# Changing a nanobody against an R3H domain protein, one trial at a time

The target is an R3H domain-containing protein from the Parcubacteria group.

Target sequence: MIKENKNILENNADKYYDELKSIIKNFLDKLTVEFSDIEISEDKICPIFLIKTTDSGVLIGNSGESLRALNHIIKKIFEKRFSQYDAKNKMQFSLDINGYYESKIETLKNQTRILAERARMFKSDIKMSPMNAYERMIIHAAFANYPEINTESEGEGKMRRIILKYNKNK

Starting nanobody, numbered sequentially along the chain shown: EVQLVESGGGLVQPGGSLRLSCAASGGSISNGLVGWFRQAPGKEREFVAAIDPSKGSTAYADSVKGRFTISADNSKNTAYLQMNSLKPEDTAVYYCAKADPSGDEDWGQGTLVTVSS

In silico complex, binder last:
């Protein structure tokens, strides 16, 4: 006799996954955006719904502004639809297009490395372009032990950015 | 919107230990990164540690590596910072922050840690 260790939350998640895919597909259809697939990550707590499409530019927008808006809209539609049923059973999720967020982070890390070496070479501080909190946290983490460079956040709101500060004693 | 509440700060002697907690509500900590930052009087807020709760990967500032340990308990929706071998220079207000890939960020109100000889 085979023991099953599945729980009720996993079964409810499958129901919410199908509904969420339907919401995403319907929204993309109304935008007349073609897509080939929506893949779901293995993370059962906060899955990533990865949209595969050749029309990615429209969905991502300038510096990901459209993708951020898409995330917000889909989350609101999902919350409204399920608030009528079970407000305590809300699923957390995020949307990505063709791996845009991962690619953006790798580009940012590469740019930061180049600027950090320049800061060391010329023994001077360098201000990076504004970036969001997630990107700043990634840079803080990735460069925490970088020789002779301290990372600091500076600025307010949308203008907040990383400063690569030269520190010869680090 | 995610609400973050820090706790566990206090007064401790040099060489002592404290454990900070960052309890989240209104959203999951596993969607993005959770970090600890600190701000000493008259200084800029600086990075201390970060964790990706979905993957378990961690990073630490050089000044705390080997002494501090960040962790997350996804079932309790809480991140922790275990601080060992505390030094007077660790005195600061400690902030928990959560950021997701879409750029949303949430910050706690902070908890004071004082290390005094």
């Amino acid at each position: 006799m085979i023991k099953e260790n599945k729980n009720i939350l996993e079964n409810n998640a499958d129901k919410y996954y199908d509904e969420l895919k339907s919401i995403i597909k319907n929204f993309l259809d109304k935008l007349t955006v073609e897509f080939s697939d929506i893949e779901i990550s293995e993370d059962k707590i906060c899955p990533i719904f990865l949209i595969k499409t050749t029309d990615s530019g429209v969905l991502i927008g300038n510096s990901g502004e459209s993708l951020r808006a898409l995330n917000h809209i889909i989350k609101k539609i999902f919350e409204k639809r399920f608030s009528q049923y079970d407000a305590k059973n809300k699923m957390q999720f995020s949307l990505d297009i063709n791996g845009y967020y991962e690619s953006k982070i790798e580009t940012l890390k590469n740019q930061t490395r180049i600027l950090a070496e320049r800061a060391r070479m010329f023994k001077s501080d360098i201000k990076m372009s504004p970036m969001n909190a997630y990107e700043r946290m990634i840079i803080h983490a990735a460069f925490a032990n970088y020789p002779e460079i301290n990372t600091e956040s500076e600025g307010e709101g949308k203008m907040r950015r990383i400063i690569l500060k030269y520190n010869k004693n680090k | 919107e995610v609400q973050l509440v820090e706790s566990g700060g206090g007064l401790v002697q040099p060489g002592g230990s404290l454990r900070l907690s960052c309890a989240a509500s209104g959203g999951s900590i596993s969607n993005g990164l959770v970090g600890w930052f600190r701000q000493a009087p008259g200084k800029e807020r600086e990075f201390v540690a970060a964790i990706d709760p979905s993957k378990g990967s961690t990073a630490y500032a050089d000044s705390v590596k080997g002494r501090f340990t960040i962790s997350a308990d996804n079932s309790k929706n809480t991140a922790y910072l275990q601080m060992n071998s505390l030094k007077p220079e660790d005195t600061a207000v400690y902030y928990c922050a959560k950021a997701d890939p879409s750029g949303d960020e949430d910050w706690g109100q902070g908890t004071l840690v004082t290390v005094s000889s």

Every structure and every outcome below is computed, not measured in a laboratory.

## 1. Glycine 32 to asparagine, alanine 99 to glycine, serine 102 to arginine

The template is the starting nanobody. Gly32, in the first binding loop (CDR1), only grazes the target's Tyr134. Ala99, in CDR3, packs against target Ala133 and Tyr134, while Ser102, further along CDR3, rests on target Tyr101.

The mutant comes out far behind in the prediction, and the template stays. The model finds no pose it can trust, so there are no new contacts to read. One plausible contributor is charge: Arg102 would arrive close to the target's own Arg68 and Lys75.

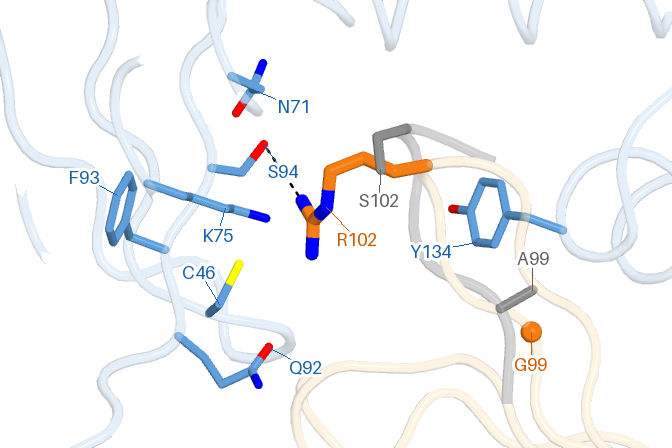
Serine 102 to arginine and alanine 99 to glycine, with the old side chains in gray, the new in orange, and target residues including Tyr134, Asn71 and Lys75 in blue. Throughout, dashed lines are the polar contacts of just the one model drawn; some don't hold up in repeat predictions, and the text doesn't count them.

## 2. Serine 28 to arginine, glycine 35 to histidine, serine 102 to arginine

Ser28 sits in CDR1 and lightly touches target Ile45 and Gln92. Gly35, at the end of that loop, lies near target Met137. Ser102 has its place on target Tyr101.

Predicted affinity falls steeply, and the template is kept. The complex is not placed with any confidence. Histidine is far bulkier than glycine, so crowding near Met137 may contribute, but the three changes cannot be separated.

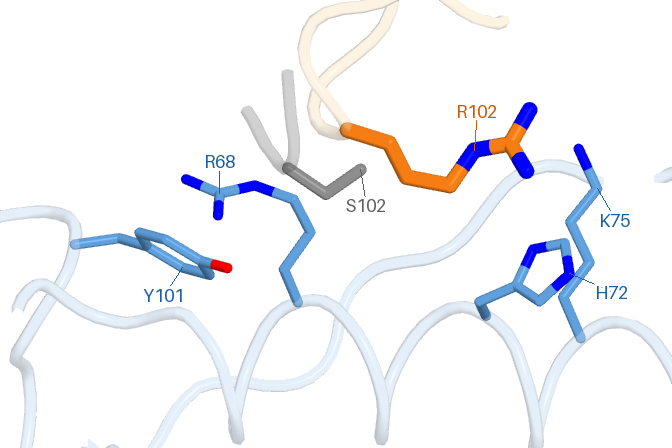
Serine 102 to arginine, drawn with target residues Arg68, His72, Lys75 and Tyr101.

## 3. Glycine 35 to tyrosine, alanine 50 to phenylalanine, alanine 97 to isoleucine

All three positions face the same target residue, Met137. Ala50, in CDR2, packs on it; Gly35 and Ala97, in CDR1 and CDR3, make only slight contact.

This mutant lands a long way behind the template, which carries on unchanged. Again the prediction offers no dependable arrangement. All three new side chains are larger, so the likely problem is too much bulk for the space around Met137.

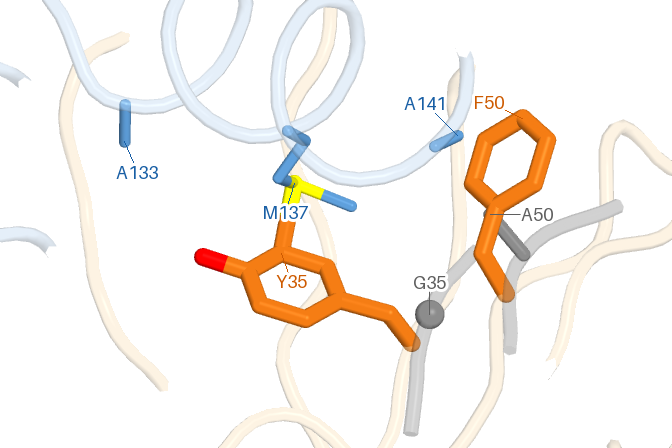
Glycine 35 to tyrosine and alanine 50 to phenylalanine, beside target residues Ala133, Met137 and Ala141.

## 4. Glycine 32 to aspartate, leucine 33 to phenylalanine, glycine 35 to lysine

Leu33 is a central greasy contact of CDR1, packing on target Tyr134, Met137 and Ile138. Its neighbors Gly32 and Gly35 brush Tyr134 and Met137 respectively.

Predicted affinity drops sharply, and the template remains. No reliable pose emerges. A likely cost is charge: Asp32 and Lys35 bring it to a patch that Leu33 meets with hydrophobic surface.

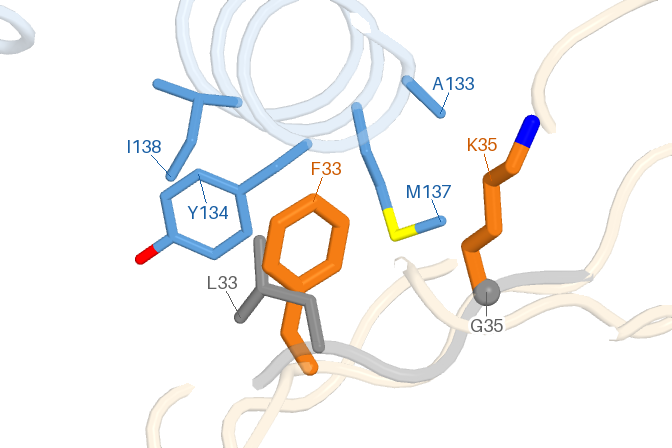
Leucine 33 to phenylalanine and glycine 35 to lysine, with the mutant laid onto the earlier design's pose near target Ala133, Tyr134, Met137 and Ile138.

## 5. Serine 28 to threonine, asparagine 31 to tyrosine

Both changes are in CDR1. Ser28 makes light contact with target Ile45 and Gln92, and Asn31 packs on target Cys46.

The mutant comes out far ahead in the prediction and becomes the new template. Thr28 now packs on Ile45, Cys46 and Gln92. Tyr31 covers Cys46, Ile48 and Ser94, with a hydrogen bond to Ser94. Elsewhere, the binder's Asp104 gains a salt bridge with target Arg68. The larger aromatic surface of tyrosine probably helps, though the pair was tested together.

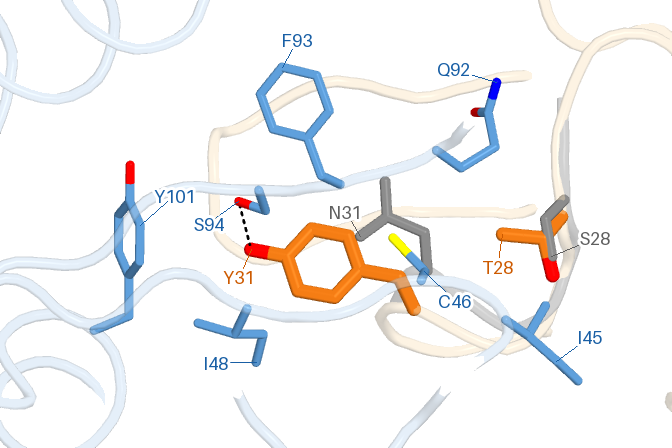
Asparagine 31 to tyrosine and serine 28 to threonine, around target Ile45, Cys46, Ile48, Gln92 and Ser94.

## 6. Serine 30 to arginine, serine 54 to arginine, serine 102 to glutamine

In the template, Ser30 of CDR1 packs on target Ile45, and Ser54 of CDR2 skims target Asp43. Ser102 of CDR3 uses its backbone to hydrogen-bond target Arg68.

The mutant is plainly ahead, and all three changes carry forward. Arg30 and Arg54 each form a salt bridge with Asp43; Arg54 also packs on Asp43 and Ile48 and hydrogen-bonds the backbone of Cys46. Gln102 keeps the backbone bond, adds one to Asn71, and packs on Asn71 and Tyr101. In exchange, Tyr31 loses its hydrogen bond to Ser94 and its packing on Ile48, and Thr28 lets go of Ile45. Opposite charges meeting at Asp43 are a likely source of the gain.

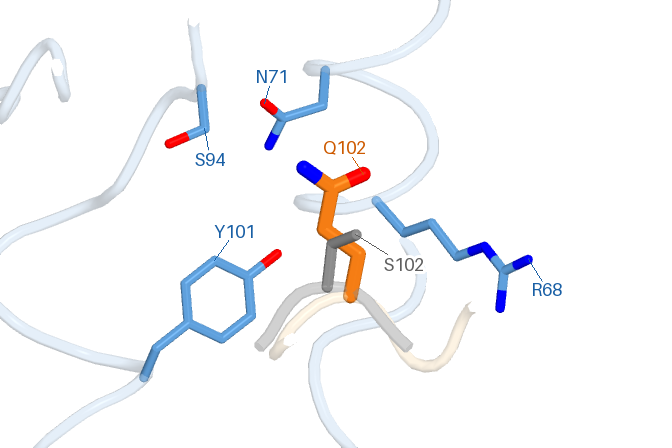
Serine 102 to glutamine, with target residues Arg68, Asn71, Ser94 and Tyr101.

## 7. Arginine 54 to leucine, glycine 103 to methionine

Arg54 holds target Asp43 by a salt bridge, packs on Ile48 and reaches the backbone of Cys46. Gly103, in CDR3, has a faint contact with target Asn132.

Predicted affinity falls heavily, so the template keeps Arg54 and Gly103. Leu54 merely grazes Asp43. Met103 does gain packing on target Lys104 and Asn132, but Gln102 loses its backbone bond to Arg68. A neutral leucine cannot pair with Asp43, which probably accounts for part of the loss.

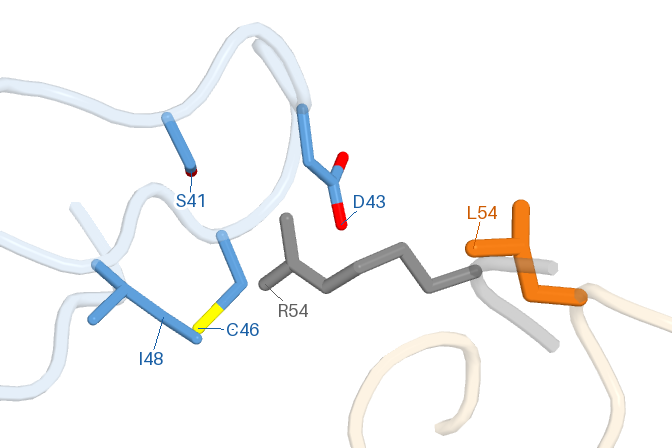
Arginine 54 to leucine, near target Ser41, Asp43, Cys46 and Ile48.

## 8. Threonine 28 to glutamine, proline 101 to asparagine

Thr28 packs on target Cys46 and Gln92. Pro101, in CDR3, is wedged against target Tyr101 and Tyr134.

The mutant finishes far behind, and the template does not move. The binder shifts on the target. Gln28 has only loose contact with Asn89, Lys90 and Gln92; Asn101 leaves Tyr101, packs on Ile45 and Tyr134, and hydrogen-bonds Ser94. The binder's Arg30 loses its salt bridge with Asp43, a likely part of the price.

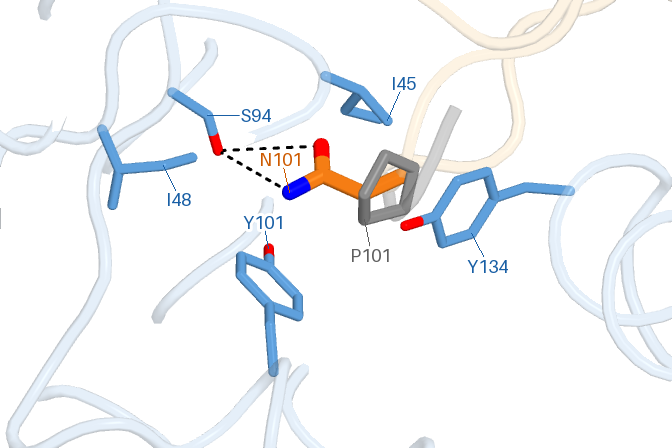
Proline 101 to asparagine, among target residues Ile45, Ile48, Ser94, Tyr101 and Tyr134.

## 9. Alanine 99 to lysine, glycine 103 to isoleucine, aspartate 104 to tyrosine

These are all CDR3 changes. Ala99 packs on target Ala133 and Tyr134, Gly103 lies by Asn132, and Asp104 forms a salt bridge with target Arg68.

Predicted affinity collapses relative to the template, which is retained. The model gives no settled interface. Lys99 would put a charge where a small hydrophobic residue was packed, a plausible but unisolated cause.

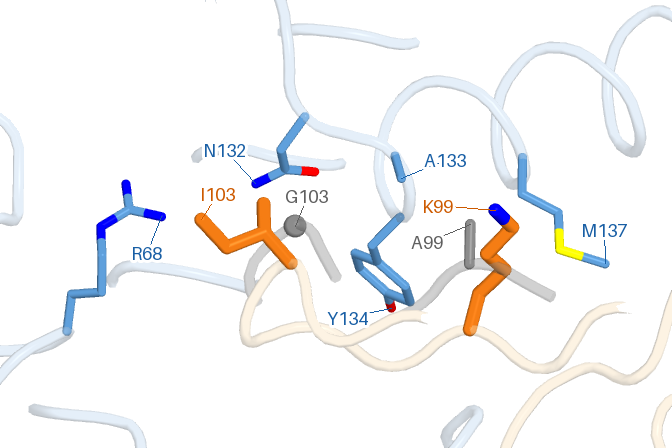
Alanine 99 to lysine and glycine 103 to isoleucine, with target Asn132, Ala133, Tyr134 and Met137.

## 10. Tyrosine 31 to aspartate, aspartate 100 to tyrosine

Tyr31 packs on target Cys46 and Ser94. Asp100, in CDR3, barely meets target Tyr134.

The mutant trails the template by a wide margin and is set aside. Asp31 still packs on Cys46 but loses Ser94, while Tyr100 adds nothing beyond the old slight touch. Arg54 also loses its packing on Ile48. Aspartate lacks tyrosine's broad aromatic surface, which may explain the weaker hold.

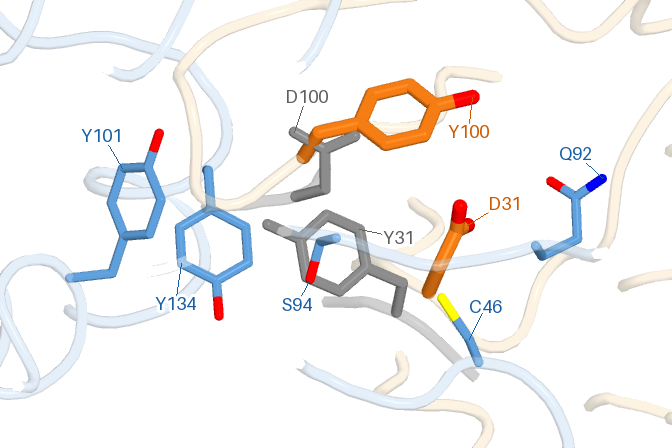
Tyrosine 31 to aspartate and aspartate 100 to tyrosine, near target Cys46, Gln92, Ser94 and Tyr134.

## 11. Leucine 33 to phenylalanine, aspartate 100 to leucine, proline 101 to methionine

Leu33 packs on target Tyr134, Met137 and Ile138; Pro101 packs on Tyr101 and Tyr134; Asp100 sits at the edge of Tyr134.

Predicted affinity falls a long way, and the template stands. Yet all three new residues keep the same target partners. Thr28 loses Cys46 and Gln102 its backbone bond to Arg68, while the binder's Glu105 gains a bond to the backbone of Ala133. These modest exchanges do not clearly explain so large a drop.

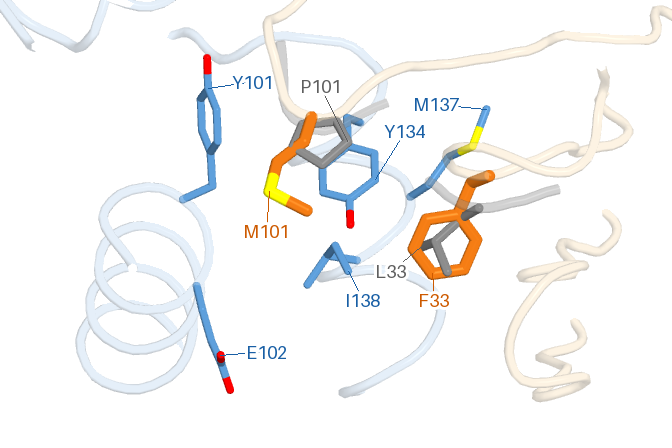
Leucine 33 to phenylalanine and proline 101 to methionine, facing target Tyr101, Tyr134, Met137 and Ile138.

## 12. Glycine 27 to phenylalanine, tyrosine 31 to histidine, arginine 54 to histidine

Gly27, early in CDR1, just reaches target Gln92. Tyr31 covers Cys46 and Ser94, and Arg54 is paired with Asp43.

The mutant comes out far behind, leaving the template in place. The pose shifts: His31 packs on Cys46, Pro47 and Gln92, His54 only skims Glu42 and Lys44, and Phe27 gains nothing. Both arginine salt bridges with Asp43 disappear, a likely contributor to the loss.

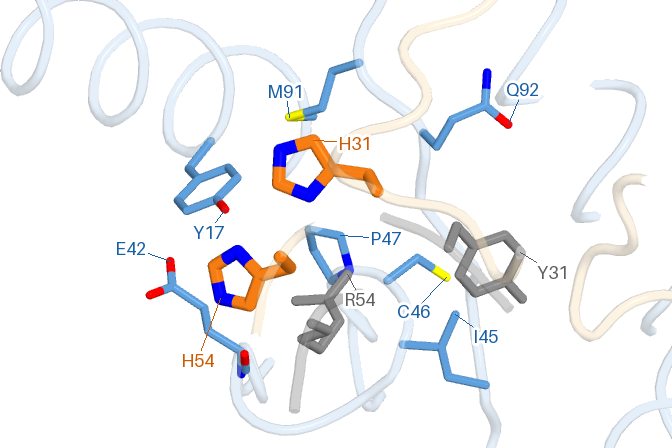
Arginine 54 to histidine and tyrosine 31 to histidine, with target Glu42, Cys46, Pro47 and Gln92.

## 13. Tyrosine 31 to phenylalanine, glutamine 102 to asparagine

Tyr31 packs on target Cys46 and Ser94. Gln102 hydrogen-bonds Asn71, packs on Asn71 and Tyr101, and bonds Arg68 through its backbone.

The mutant is behind, though not by the widest of margins, and the template is kept. Phe31 retains both packing contacts. Asn102 keeps the backbone bond and its packing on Asn71, but trades the Asn71 hydrogen bond for one to Tyr101. Asparagine's shorter side chain may fit this spot less well.

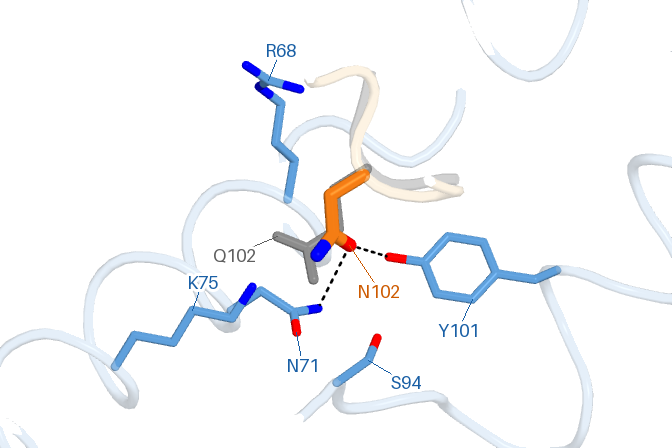
Glutamine 102 to asparagine, beside target Arg68, Asn71, Lys75, Ser94 and Tyr101.

## 14. Glycine 32 to arginine, leucine 33 to phenylalanine

Gly32 lightly touches target Tyr134, next to Leu33 on its patch of Tyr134, Met137 and Ile138.

Predicted affinity drops steeply; the template is unchanged. Phe33 keeps all three partners and Arg32 brushes Ile48 and Tyr134, but the pose shifts. Thr28 loses Cys46, Tyr31 loses Ser94, and Arg30 loses its salt bridge with Asp43. A bulky arginine in place of glycine may displace the loop.

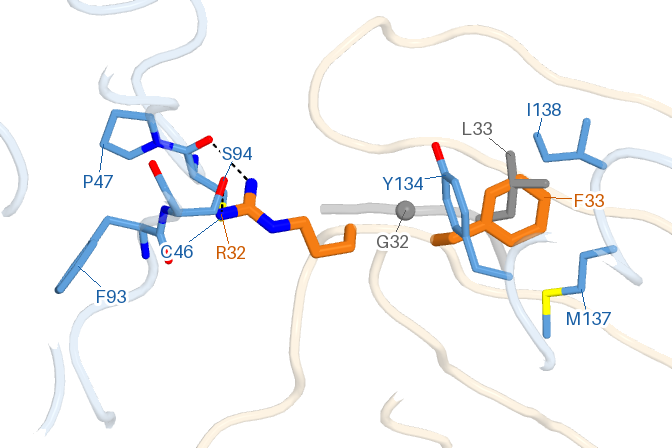
Leucine 33 to phenylalanine and glycine 32 to arginine, near target Cys46, Ser94, Tyr134, Met137 and Ile138.

## 15. Glycine 27 to tyrosine, proline 101 to phenylalanine

Gly27 is at the margin, by target Gln92. Pro101 packs on target Tyr101 and Tyr134.

The mutant comes out plainly behind, so both original residues stay in the template. Phe101 holds Tyr134 but swaps Tyr101 for Ser94, and Tyr27 has the same faint contact as glycine. Tyr31 gains a hydrogen bond to Lys75, while Arg54 no longer packs on Asp43. Phenylalanine's larger ring may not fit where the compact proline did.

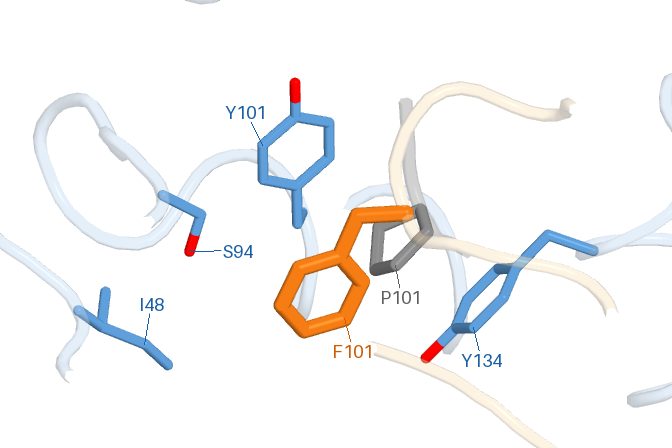
Proline 101 to phenylalanine, with target Ile48, Ser94, Tyr101 and Tyr134.

## 16. Glycine 26 to aspartate, threonine 28 to methionine, alanine 99 to tryptophan

Gly26, at the start of CDR1, has no steady target contact. Thr28 packs on Cys46 and Gln92, and Ala99 on Ala133 and Tyr134.

Predicted affinity falls far below the template's, and none of the changes is adopted. On paper the contacts grow: Met28 adds Ile45, Trp99 adds Met137, and the binder's Lys55 forms a salt bridge with target Glu102. Phe47, a framework residue, does lose His140, but the contacts do not account for the size of the fall.

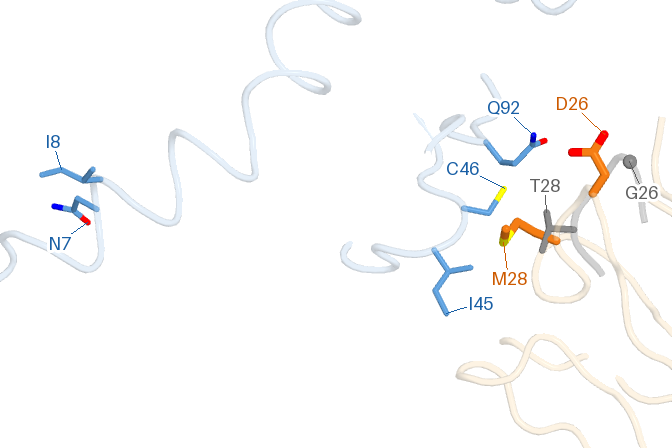
Threonine 28 to methionine and glycine 26 to aspartate, near target Asn7, Ile45, Cys46 and Gln92.

## 17. Aspartate 104 to asparagine, glutamate 105 to serine

Asp104 forms a salt bridge with target Arg68. Next to it in CDR3, Glu105 packs on target Ala133 and pairs with Arg136.

The mutant comes out ahead and replaces the template. Asn104 still holds Arg68, now by a hydrogen bond, while Ser105 gives up Arg136 and only grazes Ala133. Tyr31 and Gln102 both gain hydrogen bonds to Ser94. These may compensate for the lost salt bridges, though the pair of changes cannot be divided.

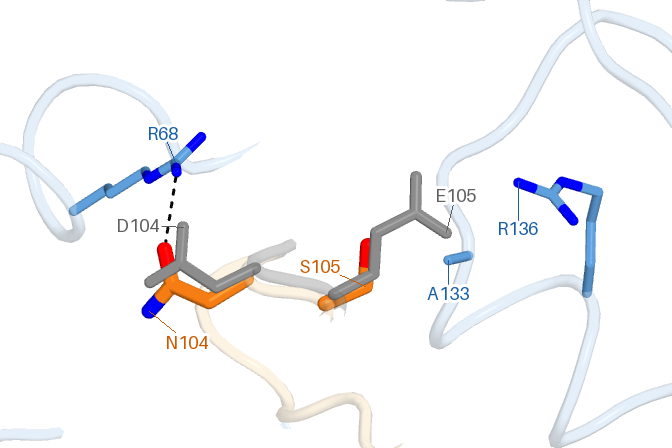
Aspartate 104 to asparagine and glutamate 105 to serine, with target Arg68, Ala133 and Arg136.

## The overall best

The mutant from trial 17 is the best of the series, predicted to be far ahead of the starting nanobody. It carries Thr28, Arg30, Tyr31, Arg54, Gln102, Asn104 and Ser105.

Final nanobody: EVQLVESGGGLVQPGGSLRLSCAASGGTIRYGLVGWFRQAPGKEREFVAAIDPRKGSTAYADSVKGRFTISADNSKNTAYLQMNSLKPEDTAVYYCAKADPQGNSDWGQGTLVTVSS

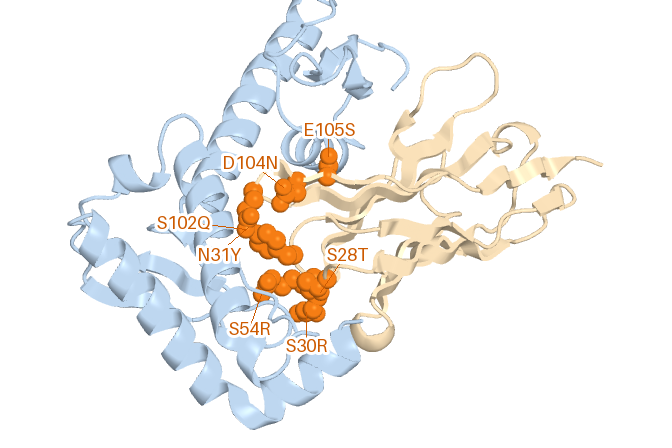
The whole final complex, with the target in pale blue, the binder in pale orange, and side chains that differ from the start as orange spheres.

## What this target wants from a binder

The predictions favor a greasy center with polar and charged contacts around it. At the center, Leu33 meets target Tyr134, Met137 and Ile138, with Ala99 and Pro101 alongside. Every replacement tried at these three positions fell behind, even when contacts were kept, but always with other changes present. Compact residues at 32, 35 and 50 are also the safer choice: no larger one tried there came out ahead.

Around target Asp43, the predictions favor positive charge. Arg30 and Arg54 arrived together in a gain, and both mutants that replaced Arg54 lost its salt bridge and fell far behind. Position 31 favors tyrosine over the aspartate, histidine and phenylalanine tried, and threonine at 28 belongs to the same favorable pair.

Near target Arg68 and Asn71, a neutral polar side chain looks best: glutamine at 102 and asparagine at 104. Arginine at 102 appeared only in mutants that fell far behind, so added positive charge there is best avoided. Salt bridges are not always worth keeping, since the change that removed those of Asp104 and Glu105 still came out ahead.